# A nanobody interface with an actinomycete mRNA interferase

A loop tyrosine, flanked by glycine and proline, was the most distinctive residue of the site studied on this mRNA interferase from Actinomycetota. All structures and binding effects described here were computed, and however plausible, none was measured.

Target sequence: MVGGGVRRGKVYWANLEPVIGSEQGGRRPVLVVQNDTGNRFAQHTIIAVITSNTDVAGYPFGVGLPSEMLGKPSAVNCSHVRTIDKRRLSGAPACMLDDATMRRVDVALRVSLGL

Starting nanobody: QVQLVESGGGLVQAGGSLRLSCAASGSTFTFDWMGWYRQAPGKQRDFLAVISIGGNAVYADSVKGRFTISRDNAKNTAYLQMNSLKVEDTAVYYCAAWTLGDKMNNYWGQGTQVTVSS

Backbone model:
Amino acid sequence: MVGGGVRRGKVYWANLEPVIGSEQGGRRPVLVVQNDTGNRFAQHTIIAVITSNTDVAGYPFGVGLPSEMLGKPSAVNCSHVRTIDKRRLSGAPACMLDDATMRRVDVALRVSLGL
Amino acid sequence: QVQLVESGGGLVQAGGSLRLSCAASGSTFTFDWMGWYRQAPGKQRDFLAVISIGGNAVYADSVKGRFTISRDNAKNTAYLQMNSLKVEDTAVYYCAAWTLGDKMNNYWGQGTQVTVSS
């Protein structure tokens, strides 16, 4: 795997097709949220979808990202969490979120999952 | 129109307690979530707590064990009980509420000042 492998906090472009119903598809950035033990040993990982719909950042399950990170205003949508095969992740990681941002993601995931 | 109004802020000594209230008006519906944030001068707005319509709460690590969020759905009101207050809890505290119905909306109050003196 390029870039030292899949790790929690890395953002990749991913192809999310095929999908069913209201699932978010297409090629889009995703944030790896699976723990790194799972990332090391499994062929799959767990991601949260990143969207250009920045209204998401106004919700407790959303985390706004600076425009500079992906070249446009973006937000992590922790209400859209998927297990995916790592082969859906293409190229080197686009970026790595800092610890402060990942702590906000952690809270957003707890809100989404009721933990 | 929906308005959120915070109350209960003020000056309190470190180690003390304060109870914030957030009353909603202009709404005929119950919010899916209500929550509390704070912002100190020159800092980003920080998440503190959120509570679902069913009463499940999530807290930021920095306030877990000291702050308790609750809500009264009949009064469309949320509360934040703040105990063991520290000087670093000094901030403007904002109430927020969210709906997920036909149109997703978020609502924000104007904020109430909490100042913790040593």
């Amino acid at each position: 795997m390029v870039g030292g492998g899949v790790r929690r906090g890395k953002v990749y472009w991913a192809n999310l097709e095929p999908v069913i119903g209201s699932e978010q598809g297409g090629r889009r950035p995703v944030l790896v949220v699976q723990n790194d033990t799972g990332n090391r040993f499994a062929q799959h990982t767990i991601i949260a979808v990143i969207t250009s719909n920045t209204d998401v950042a106004g919700y407790p399950f959303g985390v706004g990202l600076p425009s500079e990170m992906l070249g446009k205003p973006s937000a992590v949508n922790c209400s859209h969490v998927r297990t995916i095969d790592k082969r859906r992740l293409s190229g080197a990681p686009a970026c790595m979120l800092d610890d402060a941002t990942m702590r906000r993601v952690d809270v957003a995931l707890r809100v989404s999952l009721g933990l | 129109q929906v308005q959120l109004v915070e109350s209960g802020g003020g000056l309190v000594q470190a180690g003390g307690s304060l109870r914030l209230s957030c009353a909603a008006s202009g709404s005929t519906f119950t919010f899916d979530w209500m929550g509390w944030y704070r912002q100190a001068p020159g800092k980003q707005r920080d998440f503190l707590a959120v509570i679902s319509i069913g009463g499940n709460a999530v807290y930021a690590d920095s306030v877990k064990g000291r702050f308790t969020i609750s809500r009264d759905n009949a009064k469309n009101t949320a509360y934040l009980q703040m105990n063991s207050l520290k000087v670093e809890d000094t901030a403007v505290y904002y109430c927020a509420a969210w709906t997920l119905g036909d149109k997703m909306n978020n609502y924000w109050g104007q904020g109430t000042q909490v100042t913790v003196s040593s």

Residues were numbered sequentially along each chain, without an antibody scheme. Initially, the binder's CDR3 lay against target Gly58, Tyr59 and Pro60, while its CDR2 and framework met a target helix bearing Val107, Arg110 and Val111. Each mutant was built from and compared with the current lead, the best design up to that point.

## CDR3 and the target loop

The short version for tryptophan 98 to leucine, leucine 100 to tryptophan and asparagine 106 to valine was far worse predicted binding. Binder Trp98 and Asn106 had hydrogen-bonded to the backbone of target Gly58, and binder Leu100 had rested on target Tyr59. The mutant could not be placed reliably. Leucine and valine side chains cannot form those bonds, but no single substitution could be blamed.

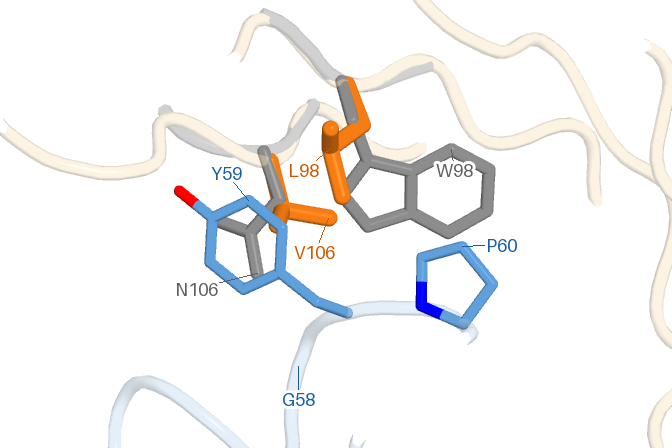
Tryptophan 98 to leucine and asparagine 106 to valine, overlaid on the earlier pose, with old side chains gray, new ones orange and target Gly58, Tyr59 and Pro60 blue. Only one of the repeated predictions is pictured each time, with dashes for its possible hydrogen bonds; the discussion ignores those that don't recur across predictions.

The effect of asparagine 106 to glutamate alone was a large reduction in predicted target engagement, with no dependable complex. Glutamate is longer, charged and lacks the amide's hydrogen-bond donor, so it probably could not replace the link to target Gly58.

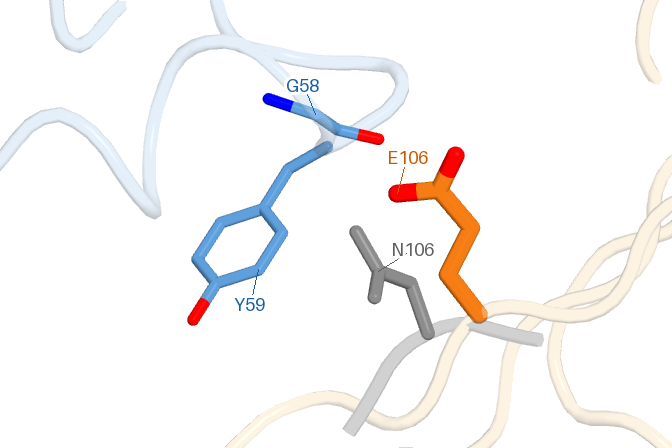
Asparagine 106 to glutamate, beside target Gly58 and Tyr59.

The mutant combining tryptophan 33 to methionine, serine 52 to threonine and tryptophan 98 to phenylalanine was predicted to bind about as well as the current lead, and was not kept. Binder Met33 still met target Pro60 and Phe61, and position 52 made no lasting contact either way. Binder Phe98 lost the bond to target Gly58 but still covered target Tyr59 and Pro60, suggesting that the ring mattered more than the hydrogen bond.

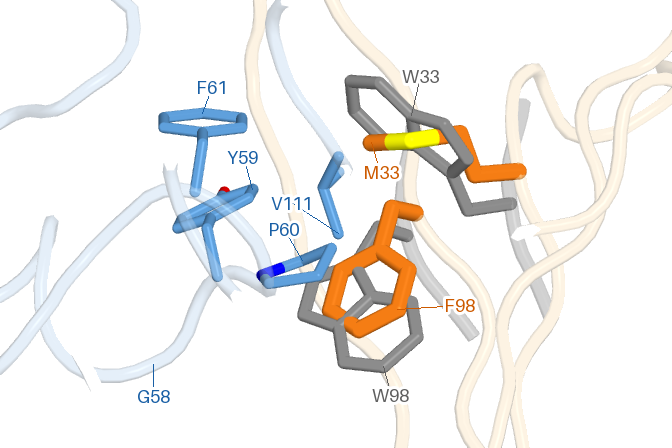
Tryptophan 98 to phenylalanine and tryptophan 33 to methionine, with target Gly58 through Phe61 and Val111.

In the tryptophan 98 to isoleucine mutant, the modelled association was far weaker than in the current lead, and no credible binding geometry emerged. Isoleucine is hydrophobic, but its branched shape presumably could not reproduce a broad, flat face against target Tyr59 and Pro60.

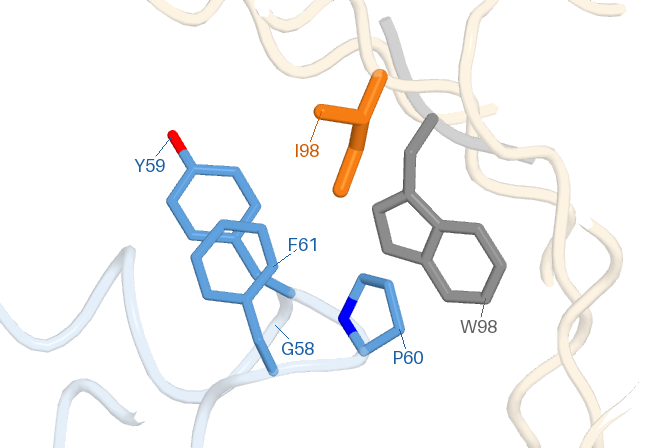
Tryptophan 98 to isoleucine, with target Gly58 through Phe61.

## CDR2 and the target's C-terminal region

The binder next received valine 58 to tyrosine, tryptophan 98 to phenylalanine and leucine 100 to phenylalanine. Predicted binding improved, and this mutant became the current lead. Binder Tyr58 kept valine's contacts with target Arg110 and Val111 and also reached Leu115. Binder Phe100 spanned target Tyr59 and Phe61, where leucine had met only the tyrosine, while Phe98 stayed against the target loop without tryptophan's hydrogen bond.

Elsewhere, binder Phe47 gained target Arg104, binder Trp33 left target Pro60 and Phe61, and binder Val50 left target Val111. Wider aromatic coverage may have produced the gain, although the substitutions' shares could not be separated.

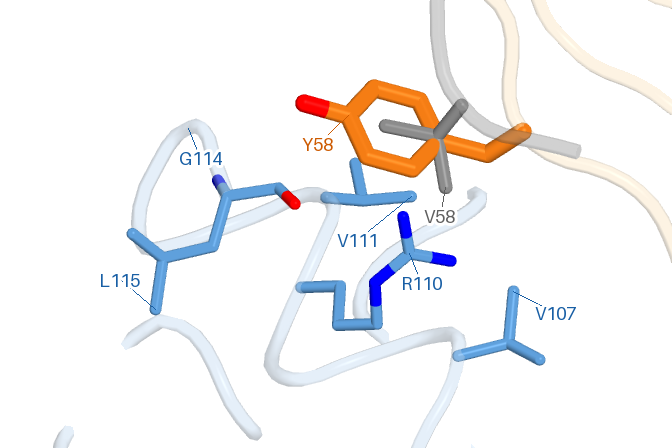
Valine 58 to tyrosine, with target Val107, Arg110, Val111, Gly114 and Leu115.

For asparagine 56 to lysine, the prediction in brief was better binding, and the substitution was carried forward. Asparagine had made no consistent contact, whereas lysine hydrogen-bonded to the backbone of target Gly114. Its length probably brought a donor within reach of the target's tail.

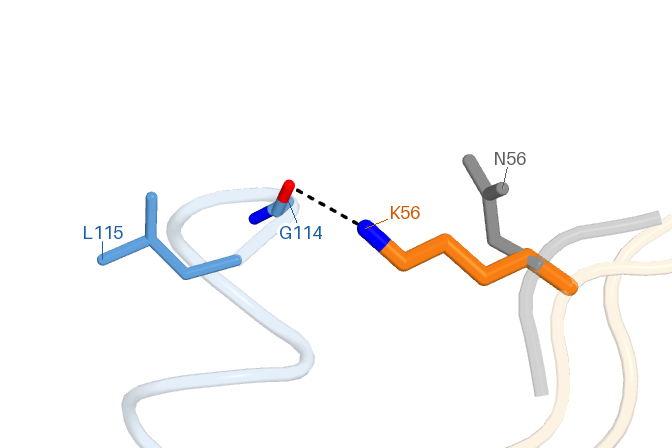
Asparagine 56 to lysine, with target Gly114 and Leu115.

The computed effect of binder tyrosine 59 to alanine was reduced engagement. Both side chains only grazed target Val107, so the contacts did not explain the decline.

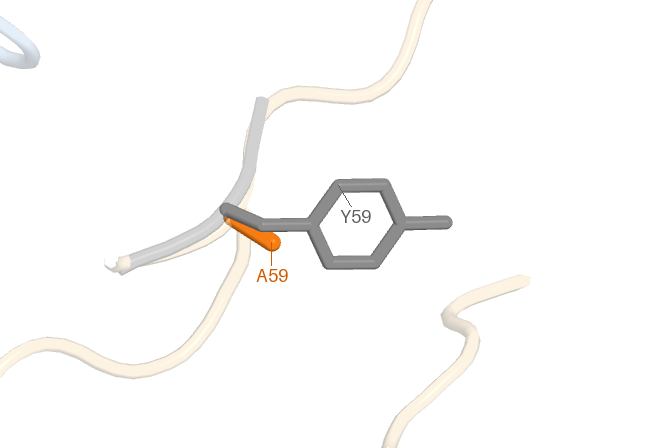
Binder tyrosine 59 to alanine, with no target residue near enough to draw.

## The surface around target Pro60

The mutant carrying valine 50 to histidine, tyrosine 59 to aspartate and phenylalanine 98 to threonine was predicted to bind far worse. Binder Val50 and Phe98 had both lain against target Pro60, with binder Tyr59 at the margin. The mutant found no convincing position, perhaps because more polar side chains suited the proline's nonpolar ring poorly.

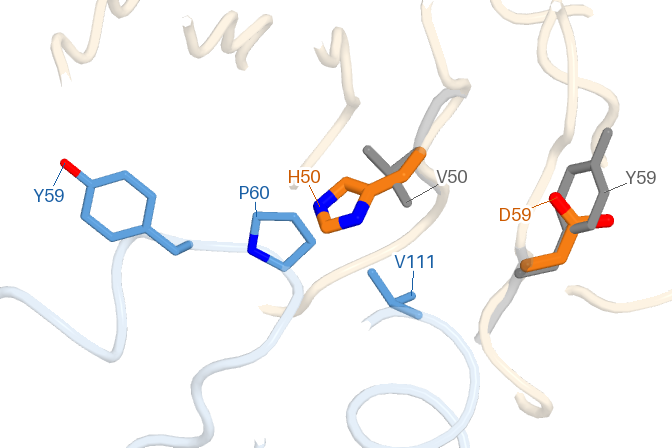
Valine 50 to histidine and tyrosine 59 to aspartate, overlaid on the earlier pose, with target Tyr59, Pro60 and Val111.

In the phenylalanine 98 to leucine mutant, predicted binding was weaker than in the current lead. Leucine still touched target Tyr59 and Pro60, and binder Trp33 and Tyr37 gained contacts with target Pro60 and Gly58, respectively. However, binder Phe100 lost target Tyr59, and binder Asn106 lost its bond to target Gly58. An aromatic ring at position 98 thus appeared to help position the rest of CDR3.

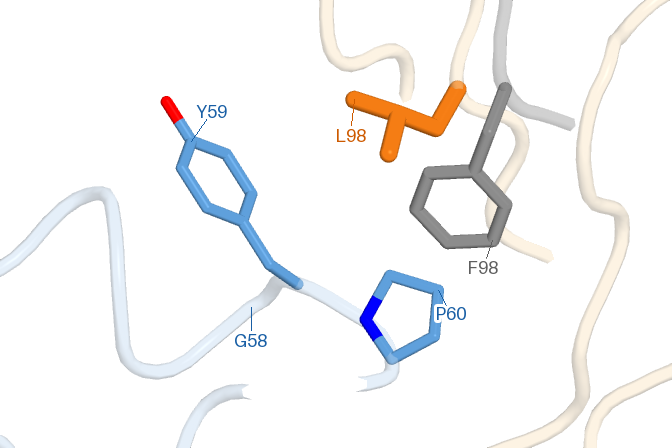
Phenylalanine 98 to leucine, with target Gly58, Tyr59 and Pro60.

## The CDR2 and CDR3 flanks

Tyrosine 58 to arginine, tyrosine 59 to phenylalanine and asparagine 106 to threonine were made together in the binder. The predicted outcome was a steep decline, without a trustworthy complex. Arginine may have been repelled by target Arg110, against which binder Tyr58 had rested, and threonine may have fallen short of target Gly58. Neither explanation was tested separately.

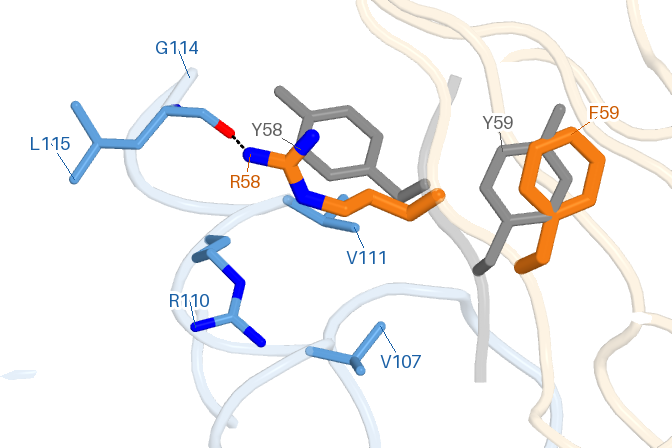
Tyrosine 58 to arginine and tyrosine 59 to phenylalanine, near target Val107, Arg110, Val111 and Leu115.

The verdict on asparagine 105 to glycine was much worse predicted binding. Either residue only brushed target Tyr59, but neighbouring binder Asn106 lost its hydrogen bond to target Gly58. Glycine's backbone freedom plausibly loosened this stretch of CDR3.

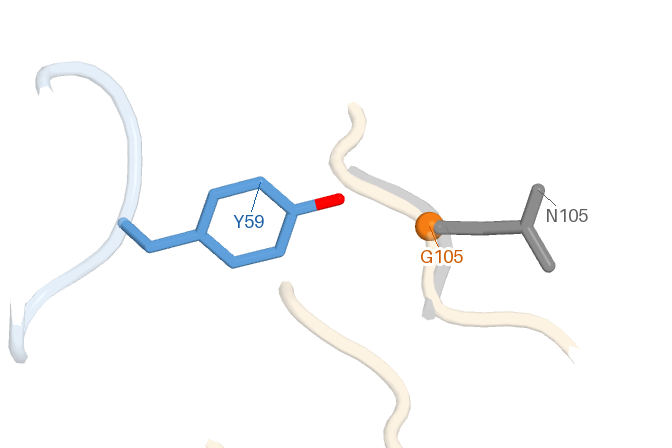
Asparagine 105 to glycine, beside target Tyr59.

The joint effect of lysine 56 to alanine, tyrosine 58 to glycine and tyrosine 59 to leucine was sharply reduced predicted engagement. The mutant lacked the side chains that had bonded to target Gly114 and covered target Arg110 and Val111. Its placement was uncertain, probably because so much of the CDR2 surface had gone.

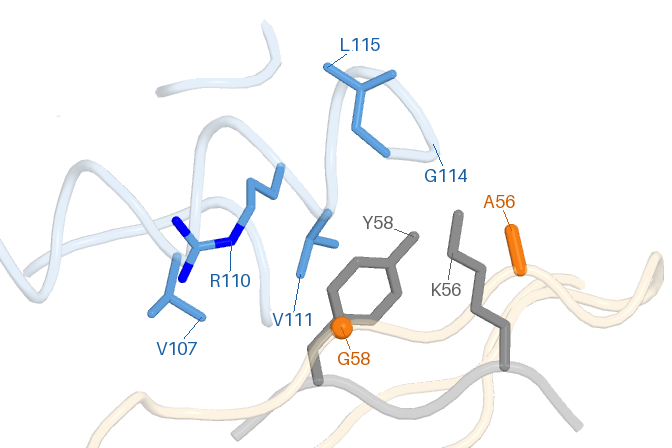
Tyrosine 58 to glycine and lysine 56 to alanine, near target Arg110, Val111, Gly114 and Leu115.

The tyrosine 58 to asparagine mutant was predicted to bind far worse. Asparagine kept contact with target Val111 and hydrogen-bonded to target Arg110 and the backbone of Leu115, a residue that binder Lys56 now also touched. Across the interface, however, binder Phe100 lost target Tyr59 and binder Asn106 lost its bond to target Gly58. The new polar contacts apparently could not replace a nonpolar surface that helped seat the whole binder.

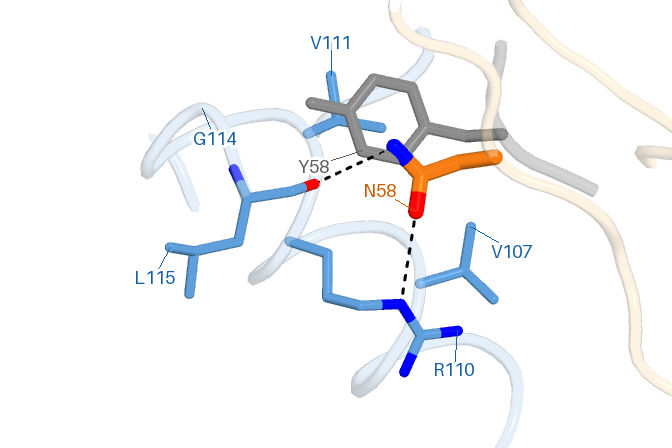
Tyrosine 58 to asparagine, near target Arg110, Val111 and Leu115.

## Between the target loop and helix

With tryptophan 33 to leucine, valine 50 to isoleucine and asparagine 106 to aspartate, the modelled association was far weaker, and no reliable arrangement was found. The original residues had contacted target Val111, Pro60 and the Gly58–Tyr59 segment, respectively. Aspartate has asparagine's shape without its donor, a possible cause that matched the other failures at position 106 but was not isolated.

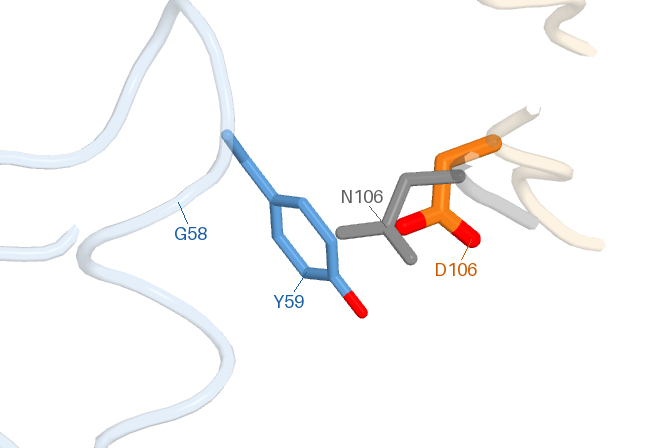
Asparagine 106 to aspartate, with target Gly58 and Tyr59.

Tryptophan 33 to methionine was then made alone. The outcome was an improvement in predicted binding, giving a new current lead. Both residues leaned on target Val111, so the contacts offered no explanation. Flexible methionine may have fitted this space more easily, although it had brought no net gain in the earlier combination, where it faced the target loop.

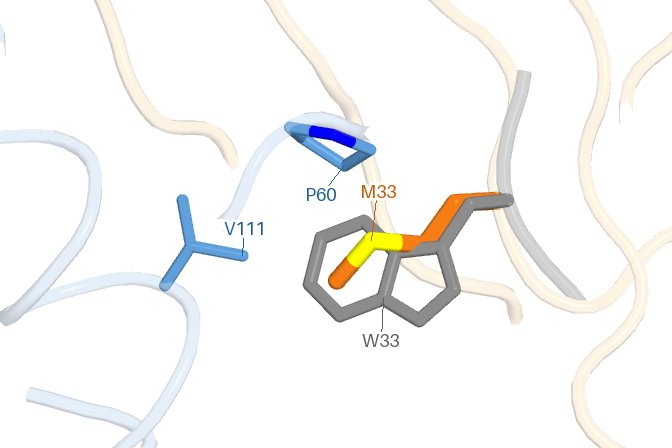
Tryptophan 33 to methionine, with target Pro60 and Val111.

## The rim of the interface

For binder tyrosine 59 to arginine, the short answer was little predicted change, and the current lead was retained. Arginine likewise only skimmed target Val107, while binder Lys64 came near the similarly charged target Arg110. Given the decline with alanine, a large side chain here may have supported the binder's own structure.

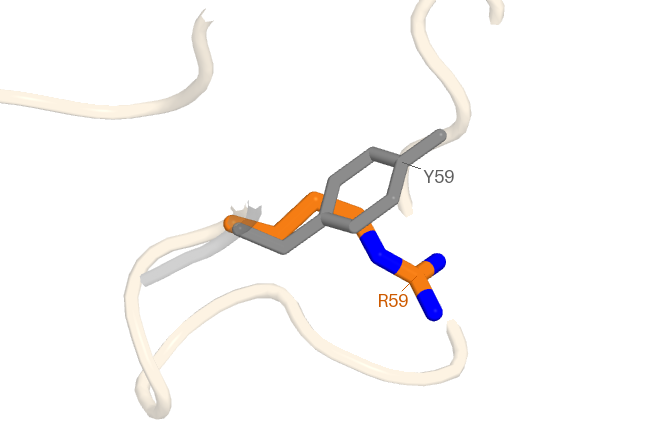
Binder tyrosine 59 to arginine, with no target residue near enough to draw.

Asparagine 105 to isoleucine left predicted engagement comparable to that of the current lead, and was not adopted. A hydrogen bond from this residue's backbone to target Tyr59 gave way to a glancing contact. Tolerance of isoleucine but not glycine suggested that backbone restraint mattered more here than side-chain polarity.

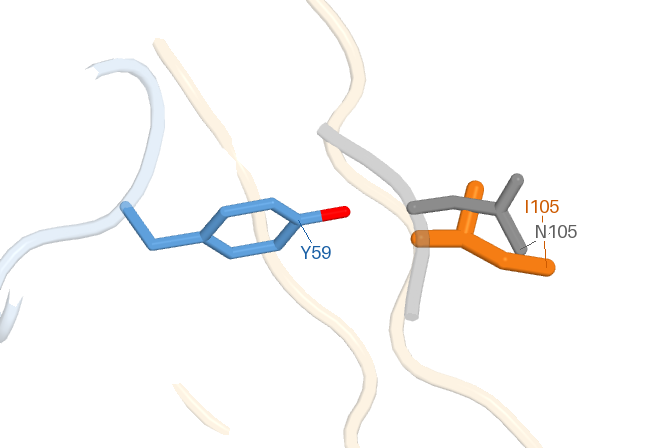
Asparagine 105 to isoleucine, beside target Tyr59.

## The interface as a whole

The best design carried tryptophan 33 to methionine, asparagine 56 to lysine, valine 58 to tyrosine, tryptophan 98 to phenylalanine and leucine 100 to phenylalanine. It was predicted to bind far better than the starting nanobody, through a confidently modelled interface.

Final sequence: QVQLVESGGGLVQAGGSLRLSCAASGSTFTFDMMGWYRQAPGKQRDFLAVISIGGKAYYADSVKGRFTISRDNAKNTAYLQMNSLKVEDTAVYYCAAFTFGDKMNNYWGQGTQVTVSS

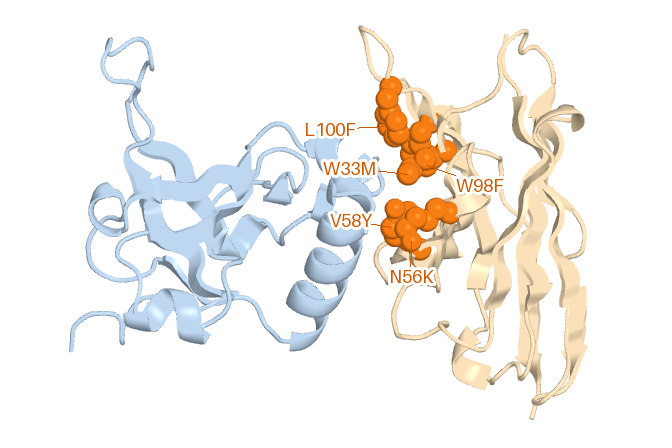
The final complex, with the target pale blue, the binder pale orange and the substituted side chains as orange spheres.

At the target loop, the predictions favored an aromatic ring at binder position 98, lying over target Tyr59 and Pro60, and asparagine at 106, bonded to the backbone of target Gly58. Binder Phe100 and Met104 covered target Tyr59 and Phe61, and binder Val50 met target Pro60, although none of these was tested alone.

At the target helix and tail, they favored tyrosine at binder position 58 against target Arg110 and Val111, and methionine at 33 against the same valine. They also favored lysine at 56, which first bonded to target Gly114 and in the final model lay against target Leu115. Binder Phe47, never varied, covered target Arg104 and Val107.

The predictions argued against aliphatic residues at binder position 98, a small polar residue at 58, alanine at 59 and glycine at 105, and every mutant that replaced Asn106 fared far worse. Overall, they favored broad aromatic and nonpolar surfaces, edged by hydrogen bonds to the target's backbone.